# Designing an antibody Fv against a RelE/ParE family toxin

The target is a type II toxin-antitoxin system RelE/ParE family toxin from Bacteroidota.

Target sequence: MRYKLIIQPEVFEDIQQGIDWYNSRQKGLGKRFFNAVQHEYKTLRVNPGFQVRYDEVKCLPVKKFPYMIHYYINEESKTVVIMGVINTYLNPSIWEKRTGKIN

Starting Fv, each chain numbered sequentially: VH: EVKLVESGGGLVQPGGSRKLSCAASGFDFDVYFMAWVRQAPGKGPEWVAFILGFGDQTYYADTVTGRFTISRENAKNTLYLEMSSLRSEDTAMYYCARGDFDHFLTMPLDYWGQGTSVTVSS VL: DVVMTQTPLSLPVSLGDQASISCRSSQSVKRSKNKDLIHWYLQKPGQSPKLLIYKTSDKESGVPDRFSGSGSGTDFTLKISRVEAEDLGVYFCSQQRDFRATFGGGTKLEIK

In silico complex, binder last:
Amino acid sequence: MRYKLIIQPEVFEDIQQGIDWYNSRQKGLGKRFFNAVQHEYKTLRVNPGFQVRYDEVKCLPVKKFPYMIHYYINEESKTVVIMGVINTYLNPSIWEKRTGKIN
Amino acid sequence: EVKLVESGGGLVQPGGSRKLSCAASGFDFDVYFMAWVRQAPGKGPEWVAFILGFGDQTYYADTVTGRFTISRENAKNTLYLEMSSLRSEDTAMYYCARGDFDHFLTMPLDYWGQGTSVTVSS
Amino acid sequence: DVVMTQTPLSLPVSLGDQASISCRSSQSVKRSKNKDLIHWYLQKPGQSPKLLIYKTSDKESGVPDRFSGSGSGTDFTLKISRVEAEDLGVYFCSQQRDFRATFGGGTKLEIK
Repeated sequence: MRYKLIIQPEVFEDIQQGIDWYNSRQKGLGKRFFNAVQHEYKTLRVNPGFQVRYDEVKCLPVKKFPYMIHYYINEESKTVVIMGVINTYLNPSIWEKRTGKIN
Repeated sequence: EVKLVESGGGLVQPGGSRKLSCAASGFDFDVYFMAWVRQAPGKGPEWVAFILGFGDQTYYADTVTGRFTISRENAKNTLYLEMSSLRSEDTAMYYCARGDFDHFLTMPLDYWGQGTSVTVSS
Repeated sequence: DVVMTQTPLSLPVSLGDQASISCRSSQSVKRSKNKDLIHWYLQKPGQSPKLLIYKTSDKESGVPDRFSGSGSGTDFTLKISRVEAEDLGVYFCSQQRDFRATFGGGTKLEIK
């Protein structure tokens, strides 16, 4: 069973900021970051876990990068909703605002 | 070398259907965003549809929503546009175009195919 | 939707002249912090459009130094410092806010 994967608008900003940051550090590193995020999306399509509560936000680390994918599962529609791709060291309040809008 | 080759155009009557294909080569198709853009004779381009390389989101111009479907088959490096309920105002050259992942938010179309012509006429 | 208005519609020049093409958006085209989402394309007769300038001022690979883009907010300009025969054709500006792209109507650069 594969899940649909829907990316919230804020996440496109998250990904672009990561790409720009890593490209500014080393040529080609933005592409490696993007590929790492894309790889985790493939995992979420097949095995995202189980949604116990309506407001539960799940996290999946991005391998090799200090980022977390924040997501929510709608079991009725078999959809994973990506809510953030956030640097692990950033203030948690950024994505607490996003999770407060789960519905 | 990057190549995008559209096919499937032609003459169709109003209310008819047509499926366009775009064969891609010379790049990693899976990671690129893909678009269909059309251009009526003597007019500027009009974006038709957009599909992400890895998400399940598709986006459509209001003028085609509900009538056109963009899809991709990454295993075959092929982009599709299924068109139904065609109207005379859909007559145009249809281009397949790609968006560079490095410009994820701004999505300039950095390579365009040669186009395939669709003419909707009674 | 964001309407892109180009002026002039036709720009006759002599080879070697400077050319300036204007593009105005009906709304701000910023997507992120102070970034403008406007691109320029050249379409030569019988060909599909080709990307020249992206993100207002960044030149695509292989684009000659005589091309430059500028602007902010709603007003954008493409300049060609010395027009060559290969520069002739129709120029289009575009924006893509919220994955909804719109294009200008075009400016035809042609010989006097």

Every structure and outcome here is a computed prediction, untested by experiment.

## The heavy-chain loops

The first mutant has leucine in place of heavy Phe54 (CDR-H2) and asparagine in place of heavy Phe104 (CDR-H3). The former ring lies against target Ile7, Phe34, Gln38 and Tyr41, the latter against target Phe12. The predicted effect on affinity is severely detrimental. No reliable pose emerges, perhaps because hydrophobic surface is stripped from both loops together.

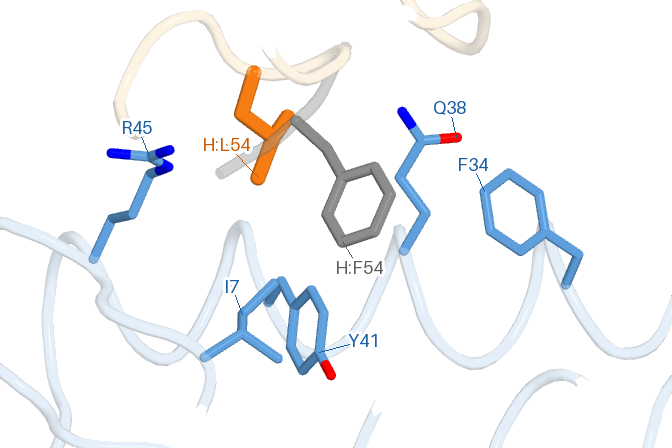
Leucine (orange) in place of heavy Phe54 (gray), overlaid on the earlier pose, with target Ile7, Phe34, Gln38, Tyr41 and Arg45 in blue. These views use one predicted model apiece and draw its polar contacts as dashes; the discussion ignores those that don't recur across predictions.

The starting Fv remains the working design, the best so far. Next come serine in place of heavy His103, which grazes target Gln16, and tyrosine in place of heavy Phe104, on target Phe12. The result is a looser predicted binder. Ser103 still grazes Gln16 and Tyr104 adds target Ile15 and Phe34, but heavy Asp56 loses a hydrogen bond to the backbone of target Leu5. The local contacts don't explain the decline.

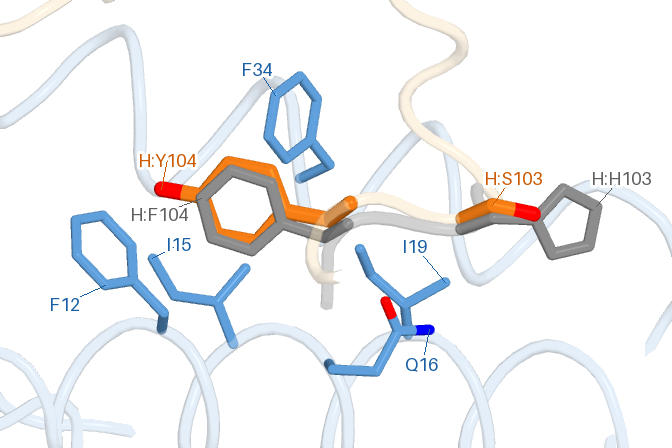
Heavy Ser103 and Tyr104 near target Phe12, Ile15, Gln16 and Phe34.

Now take tyrosine in place of heavy Val31 (CDR-H1), which brushes target Phe34, Asn35 and Gln38, and valine in place of heavy Phe101, which rests on target Lys31 and Phe34. I'd call this pair a predicted winner, and it becomes the working design. Tyr31 lies against target Lys31 and Asn35, while Val101 keeps the ring's partners. The pose shifts, with heavy Phe54 leaving target Ile7 and Phe34 and heavy Gln57 hydrogen-bonding to target Gln38. Redistributing bulk may seat the loops better, though neither edit can be credited alone.

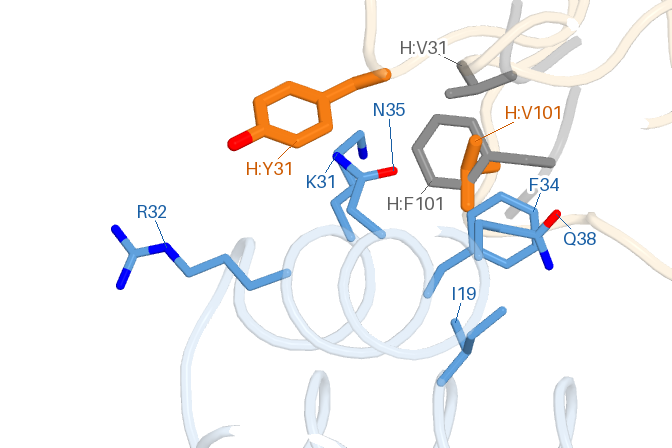
Heavy Tyr31 and Val101 beside target Lys31, Phe34, Asn35 and Gln38.

Glutamine goes in place of heavy Asp100, which forms a salt bridge with target Lys31, and lysine in place of heavy Leu105, which contacts target Phe12, Glu13 and Gln16. The thing to know is that the modelled interaction weakens drastically, leaving no trustworthy pose. Breaking a charge pair while putting a charge against Phe12 is a plausible cause.

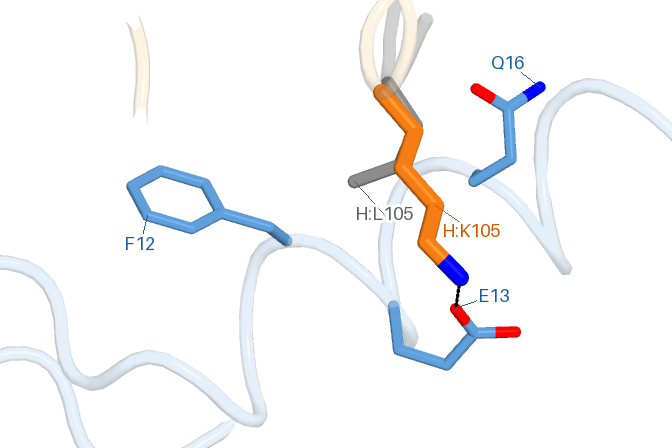
Lysine at heavy 105, with target Phe12, Glu13 and Gln16.

## CDR-H2 and the neighbouring loops

The binder next receives glutamate in place of heavy Asp56, now making a backbone hydrogen bond to target Arg45, and isoleucine in place of light Phe99 (CDR-L3), on target Phe12. No net effect on binding is predicted, so the working design stands. Glu56 keeps the bond and also leans on Arg45, and Ile99 still covers Phe12. Both edits preserve the general chemistry, which probably explains the tolerance.

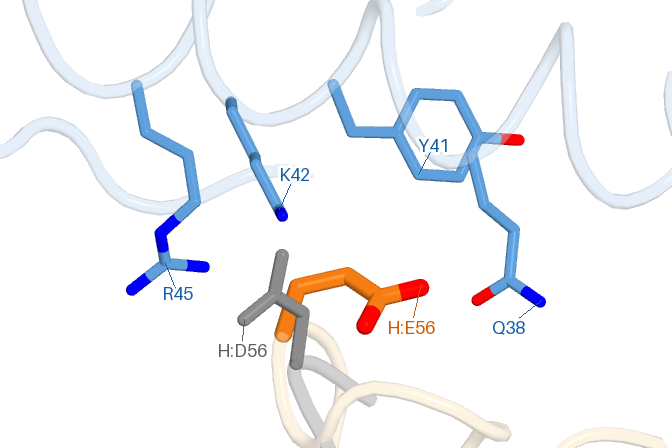
Glutamate at heavy 56, with target Tyr41, Lys42 and Arg45.

Another mutant combines glutamate in place of heavy Asp56, at target Arg45, with tyrosine in place of heavy Phe104, which by now touches target Phe12, Ile15 and Phe34. It is computed to bind more strongly, and both edits join the working design. Glu56 keeps its backbone bond and reaches target Tyr41 and Lys42, while Tyr104 extends to target Ile19. Fuller packing may be the reason, but each edit has appeared before without a gain, so context seems to matter.

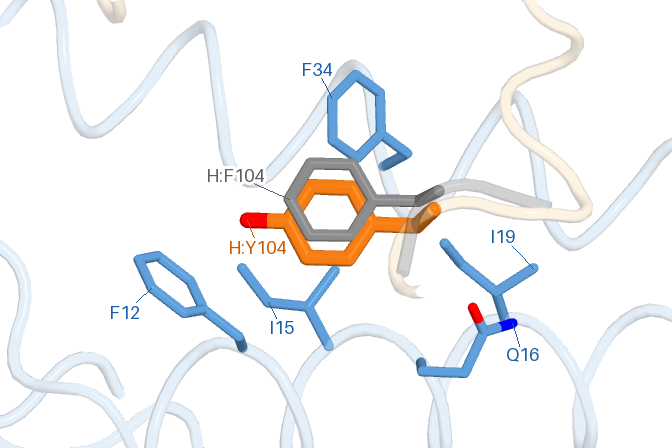
Tyrosine at heavy 104 among target Phe12, Ile15, Ile19 and Phe34.

Serine goes in place of heavy Gly55 and isoleucine in place of light Ala101, neither of which holds any steady contact. The expected effect on affinity is detrimental. Ser55 hydrogen-bonds to target Gln38 and light Ile101 stays clear of the target, but heavy Glu56 loses target Tyr41 and its backbone bond to Arg45. The loop may need glycine's conformational freedom.

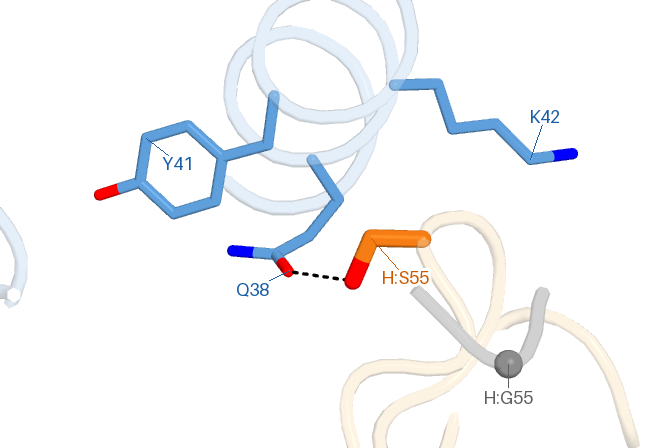
Serine at heavy 55 near target Gln38, Tyr41 and Lys42, with the earlier binder overlaid.

Next is valine in place of heavy Phe54, now resting on target Gln38, with glutamine in place of light Lys35, which has no lasting contact. This yields a looser predicted binder than the working design. Val54 touches target Gln38 and Lys42, and light Gln35 stays unengaged. Heavy Glu56 gains a salt bridge with target Arg45 but loses Tyr41 and its backbone bond, and heavy Gln57 loses its bond to Gln38. The ring may help position these neighbours.

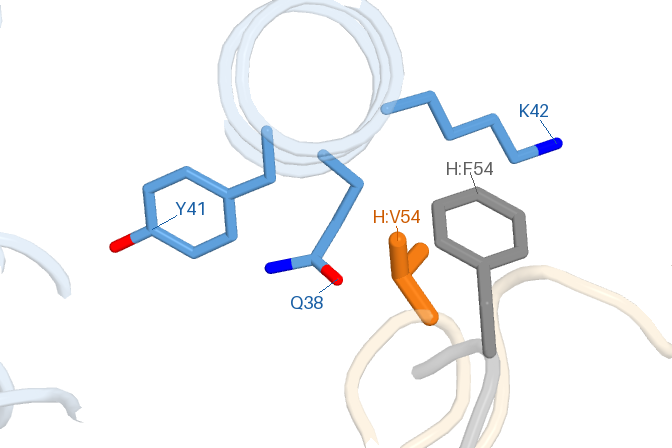
Valine at heavy 54 near target Gln38, Tyr41 and Lys42, with the earlier binder overlaid.

Consider valine in place of heavy Leu52, on target Phe34, and glutamate in place of heavy Asp102, which hydrogen-bonds to target Gln16 and Asn23 and pairs with target Lys31. I'd call these neutral for predicted binding, and they aren't kept. Val52 loses contact, and Glu102 retains the hydrogen bonds but merely rests against Lys31. In the shifted pose, heavy Tyr32 bonds to target Lys31 and heavy Phe33 meets target Phe12, possibly compensating.

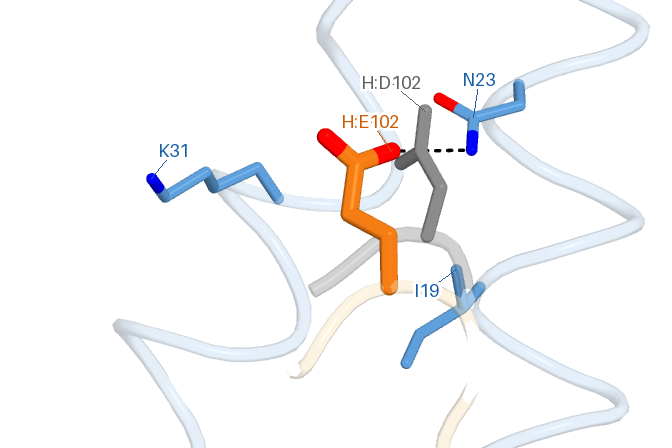
Glutamate at heavy 102 beside target Ile19, Asn23 and Lys31.

Valine in place of heavy Phe54, on target Gln38, now accompanies asparagine in place of light Lys33, which skims target Glu13 and Gln17. The pair weakens the modelled interaction. Val54 touches target Gln38, Tyr41 and Lys42, and light Asn33 grazes only Glu13. The pose moves, taking heavy Tyr31 off target Lys31 and heavy Glu56 off target Tyr41. Two declines with different partners make the valine the likely culprit.

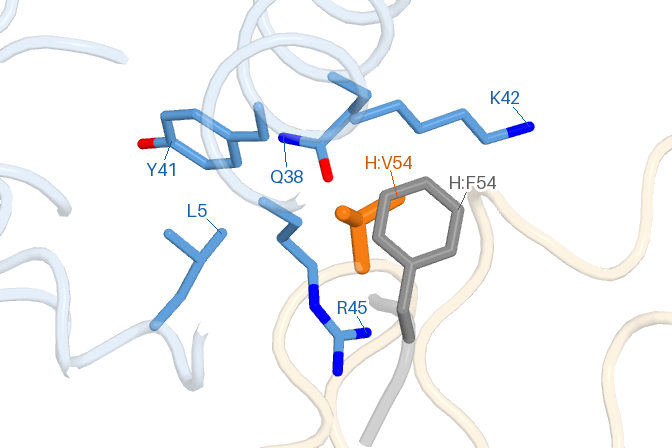
Valine at heavy 54 among target Gln38, Tyr41, Lys42 and Arg45, with the earlier binder overlaid.

## CDR-H3 and the light chain

Here the edits are lysine in place of heavy Val101, against target Lys31 and Phe34, and methionine in place of light Phe99, against target Phe12. What follows is a large predicted impairment. Both keep their partners and Lys101 adds a hydrogen bond to target Asn35, but the pose shifts and heavy Leu52 leaves target Phe34. I suspect the positive charge, set beside a target lysine and a hydrophobic ring.

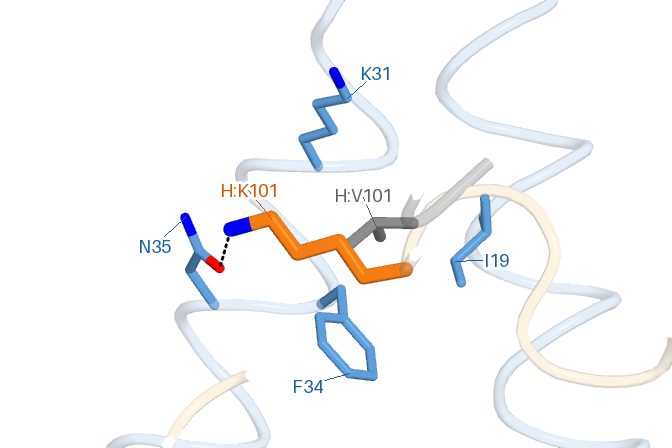
Lysine at heavy 101, with target Ile19, Lys31, Phe34 and Asn35.

Another mutant has isoleucine in place of heavy Val101, on target Lys31 and Phe34, and leucine in place of light Arg31, now only brushing target Pro9, Phe12 and Glu13. It is expected to bind about as strongly as the working design, which stays. Ile101 adds target Ile19, light Leu31 makes no steady contact, and heavy Glu56 loses its backbone bond to target Arg45. Heavy 101 apparently accommodates a slightly larger hydrophobic group.

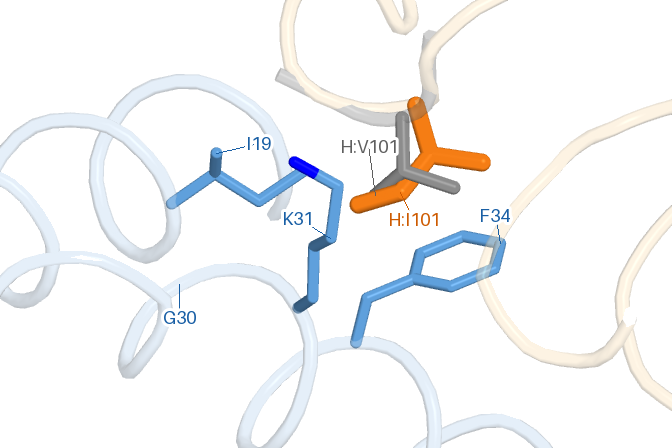
Isoleucine at heavy 101, with target Ile19, Lys31 and Phe34.

Lysine goes in place of heavy Tyr104, nestled among target Phe12, Ile15, Ile19 and Phe34, and phenylalanine in place of light Ser32, which hydrogen-bonds to target Glu13. The predicted effect on affinity is strongly detrimental, and no dependable pose remains. Burying a charge in that hydrophobic patch is probably costly, though the bulky light-chain ring could contribute.

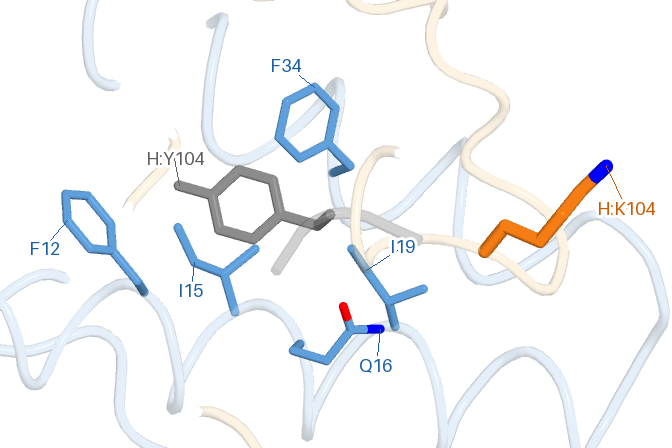
Lysine at heavy 104, overlaid on the earlier pose, with target Phe12, Ile15, Ile19 and Phe34.

Then come histidine in place of heavy Asp102, the partner of target Gln16, Asn23 and Lys31, and threonine in place of heavy Leu105, on target Phe12, Glu13 and Gln16. The result is a far looser predicted binder that cannot be placed with confidence. Losing both the carboxylate and leucine's hydrophobic reach likely unseats CDR-H3.

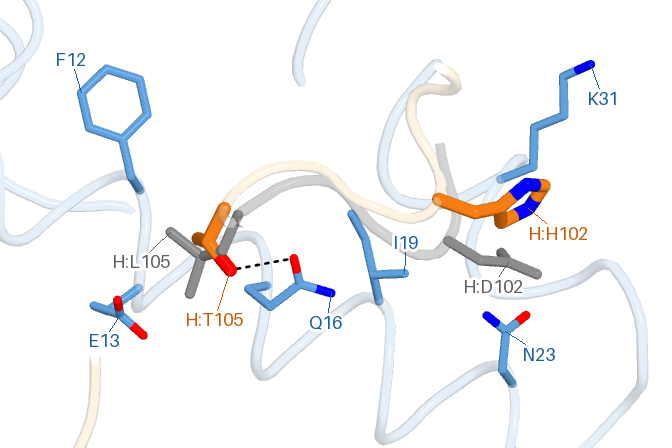
Heavy His102 and Thr105, with target Phe12, Glu13, Gln16, Asn23 and Lys31.

Take aspartate in place of light Ser32, hydrogen-bonded to target Glu13, and tyrosine in place of light Phe99, on target Phe12. I'd call the pair neutral for predicted binding, and the working design is unchanged. Asp32 loses the contact, while Tyr99 stays on Phe12. The serine's hydrogen bond therefore seems dispensable.

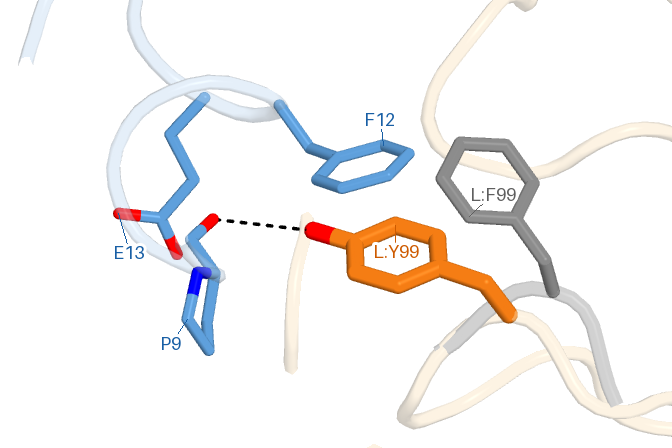
Tyrosine at light 99 near target Pro9, Phe12 and Glu13.

## What the target wants

The best design carries heavy Tyr31, Glu56, Val101 and Tyr104. It is predicted to bind far better than the starting Fv, with moderate confidence in the modelled interface.

Final sequence: VH: EVKLVESGGGLVQPGGSRKLSCAASGFDFDYYFMAWVRQAPGKGPEWVAFILGFGEQTYYADTVTGRFTISRENAKNTLYLEMSSLRSEDTAMYYCARGDVDHYLTMPLDYWGQGTSVTVSS VL: DVVMTQTPLSLPVSLGDQASISCRSSQSVKRSKNKDLIHWYLQKPGQSPKLLIYKTSDKESGVPDRFSGSGSGTDFTLKISRVEAEDLGVYFCSQQRDFRATFGGGTKLEIK

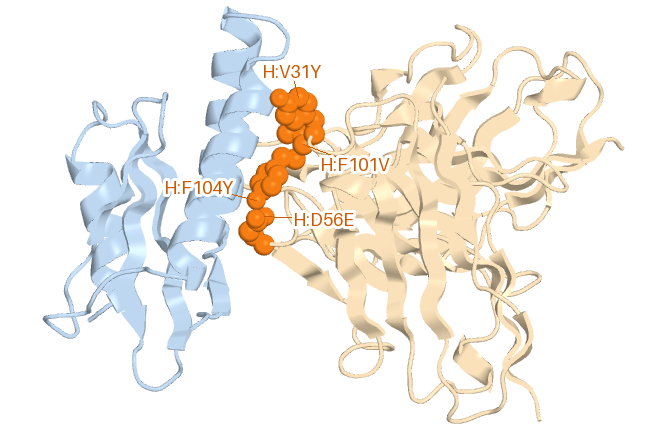
The final complex, target pale blue and binder pale orange, with changed side chains as orange spheres.

The predictions favor an interface led by CDR-H3 on the target's helices. Heavy 104 wants an aromatic ring among target Phe12, Ile15, Ile19 and Phe34, flanked by leucine at heavy 105 and a compact hydrophobic residue at heavy 101. Acidic residues at heavy 100 and 102 complement target Lys31, against which heavy Tyr31 also lies. In CDR-H2, the favored run is Phe54, Gly55, Glu56 and Gln57, facing target Gln38, Tyr41, Lys42 and Arg45. The light chain looks more permissive, with phenylalanine, tyrosine or isoleucine at light 99 all covering target Phe12.

Since the edits come in pairs, individual blame is inferred, but the predictions argue against lysine at heavy 101, 104 or 105, removing the CDR-H3 acids, shrinking heavy Phe54 or replacing heavy Gly55. A new hydrogen bond is no assurance of better predicted binding when the surrounding contacts slip.